The target is UPF0102 protein DIW44_01500 from Chloroflexota.

Target sequence: MGKWGEDCAFTFLESKGFTMMARNVRTPAGEIDLIALDNGCAVFVEVKTRSHHQAGYPEEAVTEEKLEHMIDSAEHWLQDHTEYENNWRLDVVAVTGEINTQNPQIEWFENAA

Starting minibinder: MPPFPRVRGDELARFARNFLHRARRLLRRGIGSPEEIESLIEEAVDAMQEAVRRGLPPGSRAYARFMRLLDEVEALLRRR

The predicted pose of the binder on its target:
């Protein structure tokens, strides 16, 4: 389920010219879905997947609690990649569509934290 | 450190937060000298002040996030 959404987000970011560095990275603080490089900036990406059958769902910002978990995970990764410790961000990519669709709707929320 | 390059205020706010996240990490791990941590905080404040100068409203979400993180870092520093 989430693999399809992550594949979609990976392809989307790659098409934007990002260098895809890693996916499904486990840290003591949690898992990071995708890590990409955008012109020297490390981008930690949370992928959200949902079906395209309910247009009325609010586009929710990531909760403060979830943001803190993402930051903690990113900081663990940064301990081993210190060249990025002053140039990184968190992004959210929302993938909407049925699992077998070829053209999912992508919403990209830069700089979540 | 030299003046920040010609970037938008939102990007400067990101740099400011990253300096504070780095300071927070050092404090949480119990490493880094007081001088190193104070330098990171000064760099963060300088970057945020420049971000405001370039048009980031002080009431913005980015500024509010920065101020909350700064409070956390200063609290951690006092416990050291």
């Amino acid at each position: 389920m989430g693999k399809w959404g992550e594949d979609c987000a990976f392809t989307f970011l790659e098409s934007k010219g990002f260098t895809m560095m890693a996916r499904n990275v486990r840290t003591p603080a949690g898992e990071i879905d995708l890590i990409a490089l955008d012109n020297g900036c490390a981008v930690f990406v949370e992928v959200k997947t949902r079906s395209h059958h309910q247009a009325g769902y609010p586009e929710e910002a990531v909760t403060e609690e979830k943001l803190e978990h993402m930051i903690d995970s990113a900081e663990h990764w940064l301990q081993d990649h210190t060249e990025y410790e002053n140039n990184w961000r968190l992004d959210v990519v929302a993938v909407t569509g049925e699992i077998n669709t070829q053209n999912p709707q992508i919403e990209w929320f830069e700089n979540a934290a | 450190m030299p003046p920040f390059p010609r970037v938008r205020g939102d990007e400067l706010a990101r740099f400011a937060r990253n300096f504070l996240h780095r300071a927070r990490r050092l404090l949480r791990r119990g490493i880094g000298s007081p001088e190193e941590i104070e330098s990171l905080i000064e760099e963060a404040v300088d970057a945020m002040q420049e971000a405001v100068r370039r048009g980031l409203p002080p009431g913005s979400r980015a500024y509010a996030r920065f101020m909350r993180l700064l409070d956390e870092v200063e609290a951690l520093l006092r416990r050291r």

Every structure and outcome here comes from computation, so "better" and "worse" describe predicted interfaces and not measured affinities.

The first mutant is V7A, in a binder loop where Val7 has no lasting contact with the target. The variant is thought to leave the binder better able to bind, and it becomes the parent for the next mutation. Ala7 stays clear of the target too. Elsewhere, the binder's Asn18 and Arg65 gain hydrogen bonds to the backbone of target Asn87 and Asn111, respectively, while its Arg24 loses a salt bridge to Glu75. Any benefit is presumably indirect.

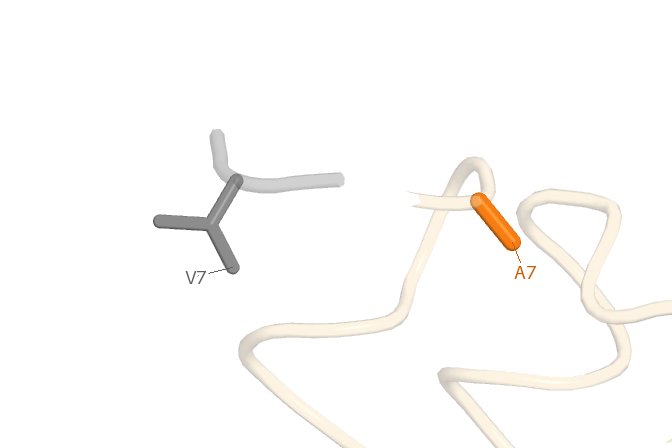
V7A with the old binder laid onto the new pose, the old side chain gray and the new one orange; target residues, blue in these close-ups, are too distant to appear. Throughout, dashed lines are the polar contacts of just the one model drawn; only those that persist from model to model count as bonds in the text.

R25F replaces an arginine on the binder's first helix that forms a salt bridge with target Glu85. Once it is made, the binder is predicted to grip more tightly than the parent does, and the mutation is kept. The pose shifts, and Phe25 lies against Glu75, His76 and Gln79 on a target helix. These are polar residues, but their carbon stems and the histidine ring can make a good bed for an aromatic side chain. The shift may help as well: binder Arg14 is relieved of a like-charge encounter with target Arg89 and gains a hydrogen bond to the backbone of Trp88.

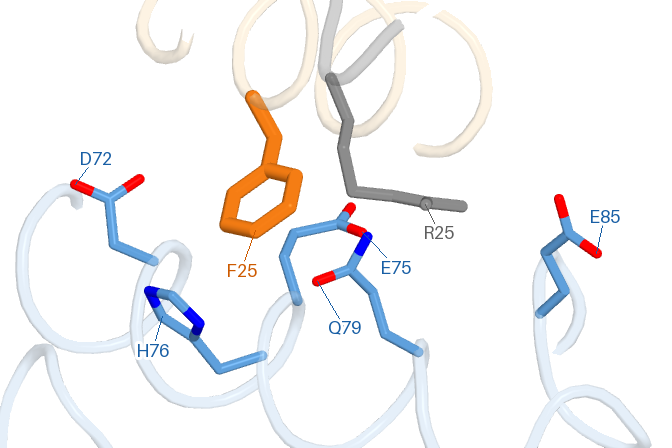
R25F with target Asp72, Glu75, His76, Gln79 and Glu85.

Next comes F4Y/H21F/S39A. Of the three original residues, only His21 on the first helix holds the target, resting against Ile71 and Trp88. The combination appears to improve predicted binding and becomes the parent. Phe21 keeps the same partners, and its nonpolar ring plausibly suits that greasy patch better than histidine does. Tyr4, in a loop, uses its new hydroxyl to hydrogen-bond with target Asn86, while Ala39 on the second helix touches nothing on the target. The credit can't be assigned to any one mutation.

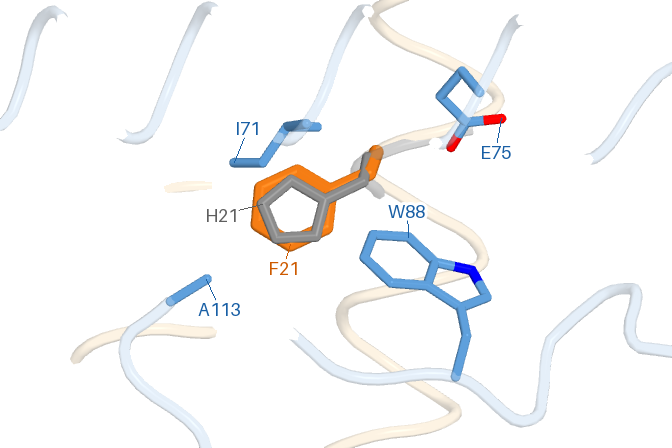
H21F with target Ile71, Glu75, Trp88 and Ala113.

F21R/R54K/D71E changes that same ring over target Ile71 and Trp88, along with residues on the second and third helices that sit off the interface. The binder's modelled grip loosens, so the parent stays. Arg21 still reaches both partners and adds a hydrogen bond to the backbone of target Ala113. However, binder Tyr4 and Phe15 let go of Asn86, and Arg28 loses its salt bridge to Glu68. A charge on a hydrophobic patch is the natural suspect, though the other mutations could contribute.

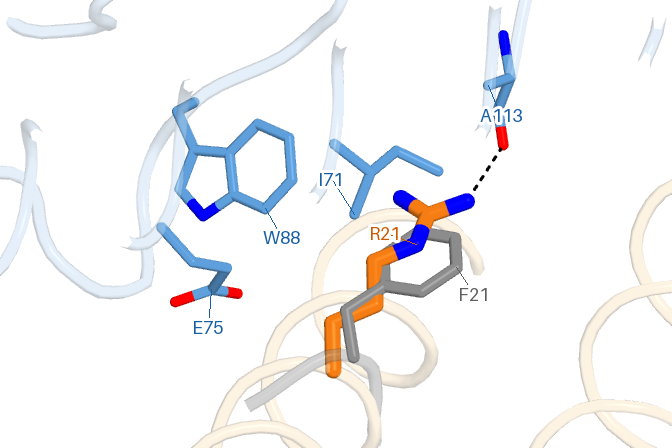
F21R with target Ile71, Glu75, Trp88 and Ala113.

R14H alters a first-helix arginine that hydrogen-bonds to the backbone of target Trp88 and leans on Arg89. The computed verdict is sharply reduced binding, and the mutant is dropped. His14 turns instead to target Asn111, touching it and forming a hydrogen bond, while binder Tyr4, Phe15 and Asn18 each lose a contact with Asn86. Arginine's long reach to the target strand probably helps seat this whole end of the helix.

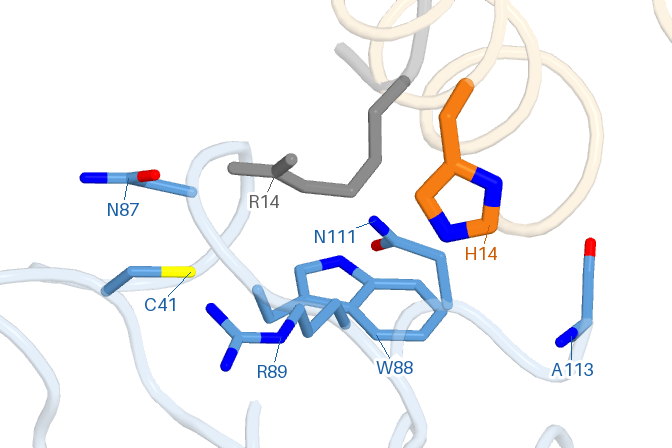
R14H with target Cys41, Asn87, Trp88, Arg89, Asn111 and Ala113.

R17K swaps a first-helix residue that hydrogen-bonds to the backbone of Ala113, at the end of the target chain. The variant is expected to leave the binder about as able to bind, and it is not adopted. Lys17 makes the same bond, suggesting that either long, positive donor will do.

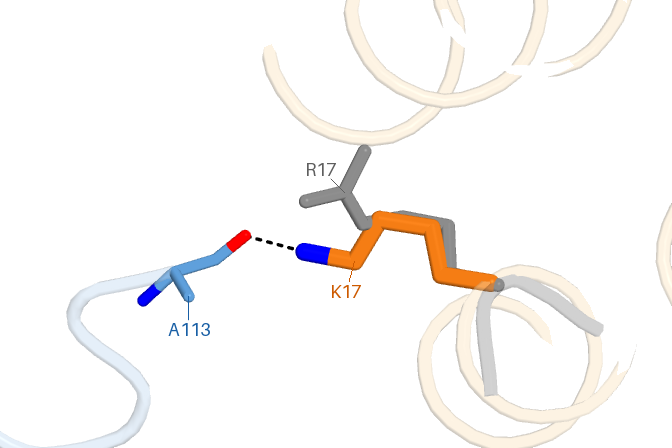
R17K with target Ala113.

R79A trims a third-helix arginine with no stable link to the target. With this change, the binder should grip about as tightly as the parent, according to the model, so the parent is retained. Ala79 is just as uninvolved, which fits a position outside the interface.

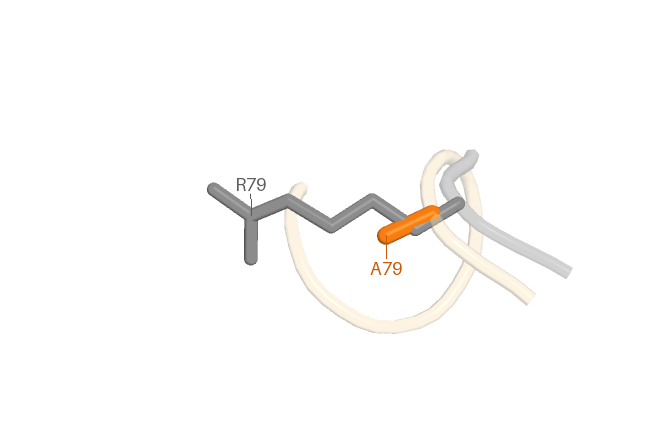
R79A, with no target residue near enough to draw.

R17K returns as part of R17K/R29H/I31E/E74R. In the parent, Arg17 bonds to the backbone of target Ala113 and Arg29 only grazes His76, while Ile31 in a loop and Glu74 on the third helix have no regular partner on the target. The set appears to strengthen predicted binding, and all of it is carried forward. Lys17 keeps the backbone bond, His29 brushes target Asp72 and His76, and Arg74 stays out of contact. Glu31 gains a hydrogen bond to target Gln79, whose amide is a natural donor for a carboxylate, and binder Phe25 extends its contact to Asp72. Since R17K alone made little difference, the gain probably involves the other mutations, with Glu31 a plausible but unproven contributor.

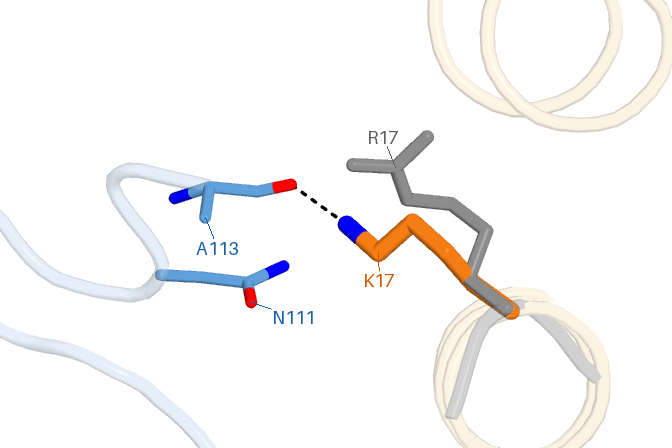
R17K with target Asn111 and Ala113.

P34R replaces a second-helix proline that does not engage the target. The computed grip stays roughly as it was, and the parent is unchanged. Arg34 finds no partner either, so the added charge seems to have nothing to act on.

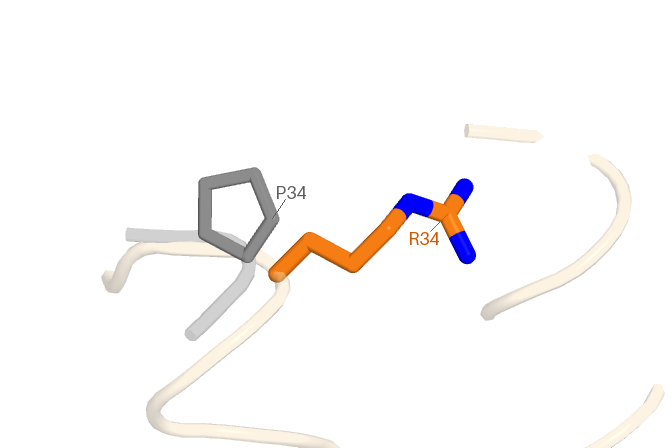
P34R, with no target residue within drawing range.

R6G removes a loop side chain that has no settled contact with the target. The predicted verdict is essentially unchanged binding, and the mutation is set aside. Gly6 adds no contact, and the interface seems indifferent to the lost charge and extra flexibility.

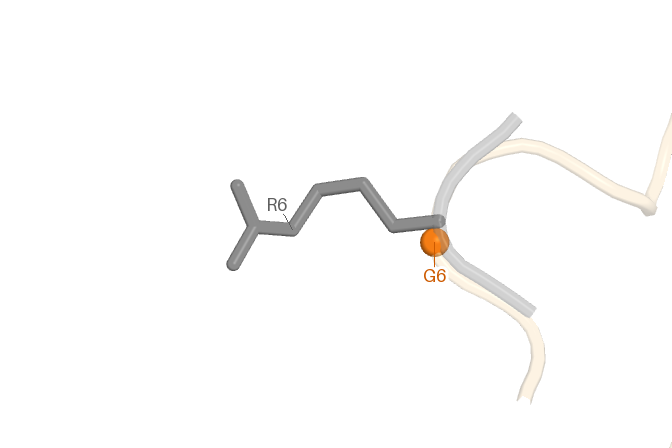
R6G, with no target residue close by.

R14H/F15W/F19G/R24D works along the first helix. In the parent, Arg14 bonds to the backbone of target Trp88, Phe15 and Phe19 rest on Asn87 and Asn86, and Arg24 pairs with Glu68. The variant is thought to leave the binder less able to bind and is rejected. Here His14 does keep the Trp88 bond, so histidine can reach it in some settings. Trp15 moves to Asn86, touching it and forming a backbone hydrogen bond, while Gly19 hardly meets it. Asp24 loses the salt bridge to Glu68, as does the binder's unchanged Arg28. Putting an acid near that glutamate and a helix-loosening glycine in place of a ring are both likely costs.

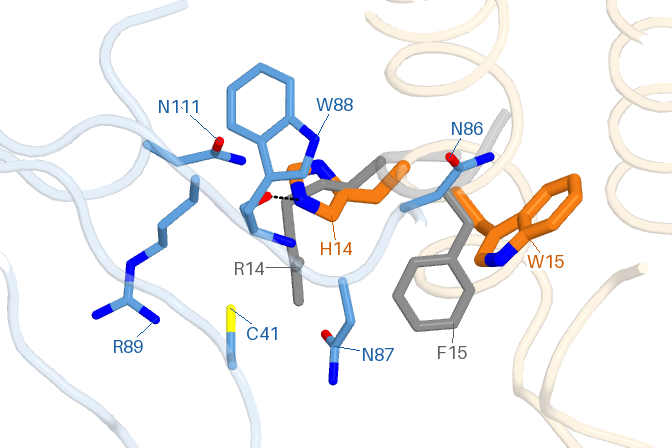
R14H and F15W with target Cys41, Asn86, Asn87, Trp88, Arg89 and Asn111.

R14N/N18H/R28H/E31S changes a series of polar links: Arg14 to the target's Trp88 backbone, Asn18 to the backbone of Asn86 and Trp88, Arg28 to Glu68, and Glu31 to Gln79. Once these mutations are made, the binder is predicted to grip far more loosely, and the parent stands. Asn14 only skims target Asn111, His18 holds Trp88 but not Asn86, and His28 and Ser31 lose touch with the target. Binder Phe15 and Phe19 also come off the asparagine loop. A new salt bridge from binder Arg22 to Glu85 evidently can't make up for so much, though no single loss can be blamed.

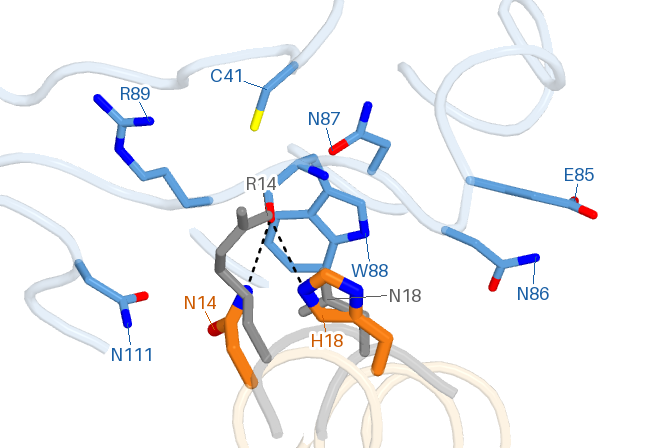
N18H and R14N with target Cys41, Glu85, Asn86, Asn87, Trp88, Arg89 and Asn111.

R79A is tried again on the current parent, where Arg79 still sits away from the target. It appears to have no real effect on modelled binding and is again left out. As before, Ala79 has no target partner.

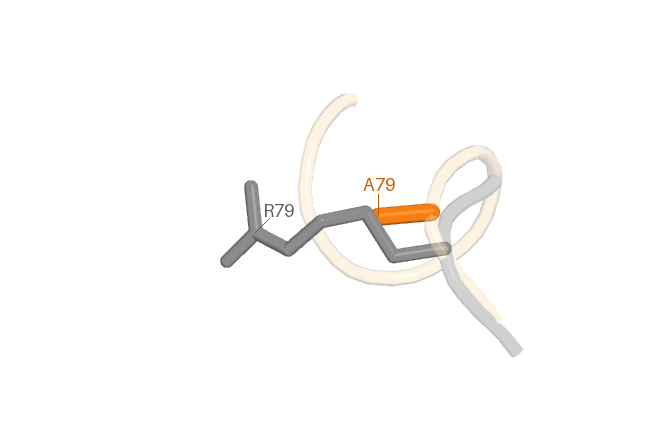
R79A in the current parent, with no target residue near enough to show.

Y4Q/R14A/F15D/E31F changes Tyr4, which by now has no persistent target contact, together with the residues that meet the target's Trp88 backbone, Asn87 and Gln79. The predicted grip is greatly loosened, and the mutant is discarded. The model can't place this binder reliably, so its new contacts are unknown. On chemistry alone, Ala14 and Phe31 lack side chains that can hydrogen-bond, and Asp15 trades a broad ring for a small charge.

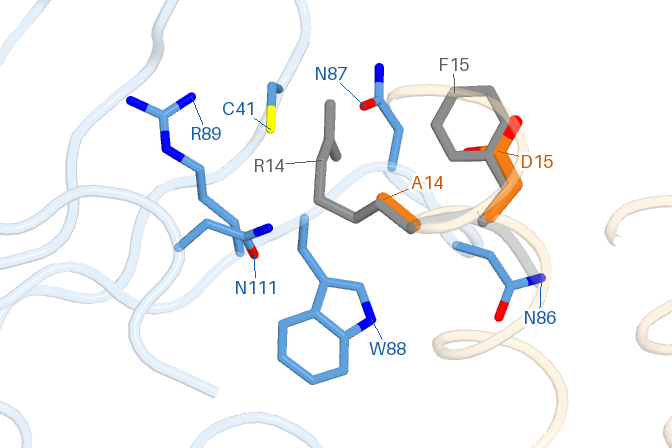
R14A and F15D laid onto the parent's pose, with target Cys41, Asn86, Asn87, Trp88, Arg89 and Asn111.

R14F/F19T/F21N/F25R replaces the arginine bonded to target Trp88, along with the rings over Asn86, over Ile71 and Trp88, and over the helix from Asp72 to Gln79. The computed verdict is much weaker binding, so the parent remains. No trustworthy pose emerges. The likely trouble is that the face's chemistry has been inverted, with a ring where a donor was and polar groups where the rings were.

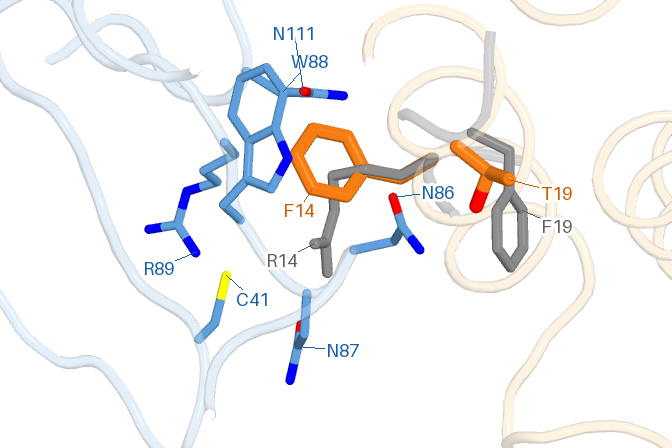
R14F and F19T laid onto the parent's pose, with target Cys41, Asn86, Asn87, Trp88, Arg89 and Asn111.

In Y4F/R14E/F25L/R28K, Tyr4 starts out free of the target, Arg14 bonds to the Trp88 backbone, Phe25 covers the target helix, and Arg28 pairs with Glu68. The variant is expected to leave the binder far less able to bind and is not kept. Its placement is too uncertain to read contacts from. Glu14 is the most drastic change, since it can't donate a hydrogen bond as arginine does, but the milder swaps may matter too.

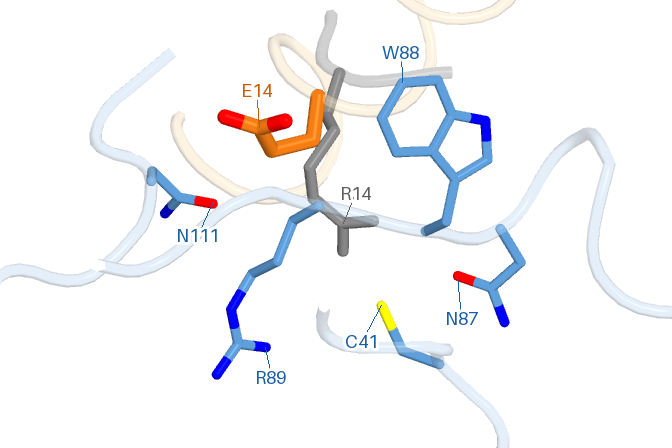
R14E with target Cys41, Asn87, Trp88, Arg89 and Asn111.

F15D/R22F/E31L replaces the ring on target Asn87, the glutamate bonded to Gln79, and Arg22, which lies along Glu75 and holds it by a salt bridge and a backbone hydrogen bond. With these mutations, the modelled grip is far looser than the parent's, and they are dropped. Again the binder has no dependable position. Phe22 can't form a salt bridge, and Leu31's side chain can't hydrogen-bond. Arg14 is intact here, which suggests it can't hold the interface alone.

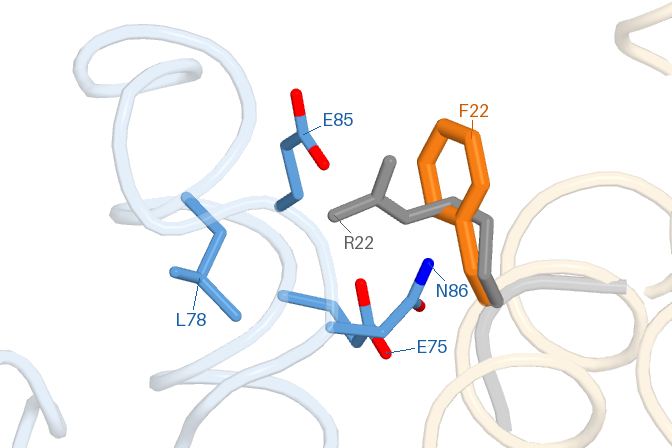
R22F laid onto the parent's pose, with target Glu75, Leu78, Glu85 and Asn86.

The best design overall carries F4Y/V7A/R17K/H21F/R25F/R29H/I31E/S39A/E74R. It is predicted to bind far better than the starting minibinder, with a confidently modelled interface.

Final sequence: MPPYPRARGDELARFAKNFLFRARFLLRHGEGSPEEIEALIEEAVDAMQEAVRRGLPPGSRAYARFMRLLDEVRALLRRR

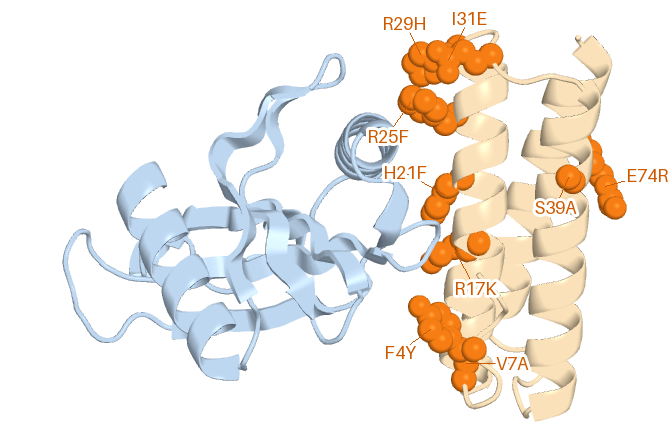
The final complex, with the target pale blue, the binder pale orange and the side chains that differ from the start as orange spheres.

For this target, the predictions favor a binder that does nearly all its work with one helix. At one end, they favor hydrogen bonds to exposed target backbone: Arg14 to Trp88, Asn18 to Asn86 and Trp88, and lysine or arginine at 17 to Ala113. Binder Phe15 and Phe19 cover the neighboring Asn87 and Asn86. Further along, they favor aromatic rings at 21, over target Ile71 and Trp88, and at 25, over Asp72, Glu75, His76 and Gln79. Positive side chains suit the target's acidic helix, with Arg22 meeting Glu75 and both Arg24 and Arg28 meeting Glu68, while Glu31 in the following loop reaches Gln79.

The clearest thing to avoid is replacing Arg14, as every mutant that did so was predicted to bind worse. The models also argue against polar or charged residues in place of the rings, and against giving up the salt bridges, although that evidence comes mostly from combined mutations. Binder positions 6, 34 and 79 lie off the interface, and the changes tried there made little predicted difference.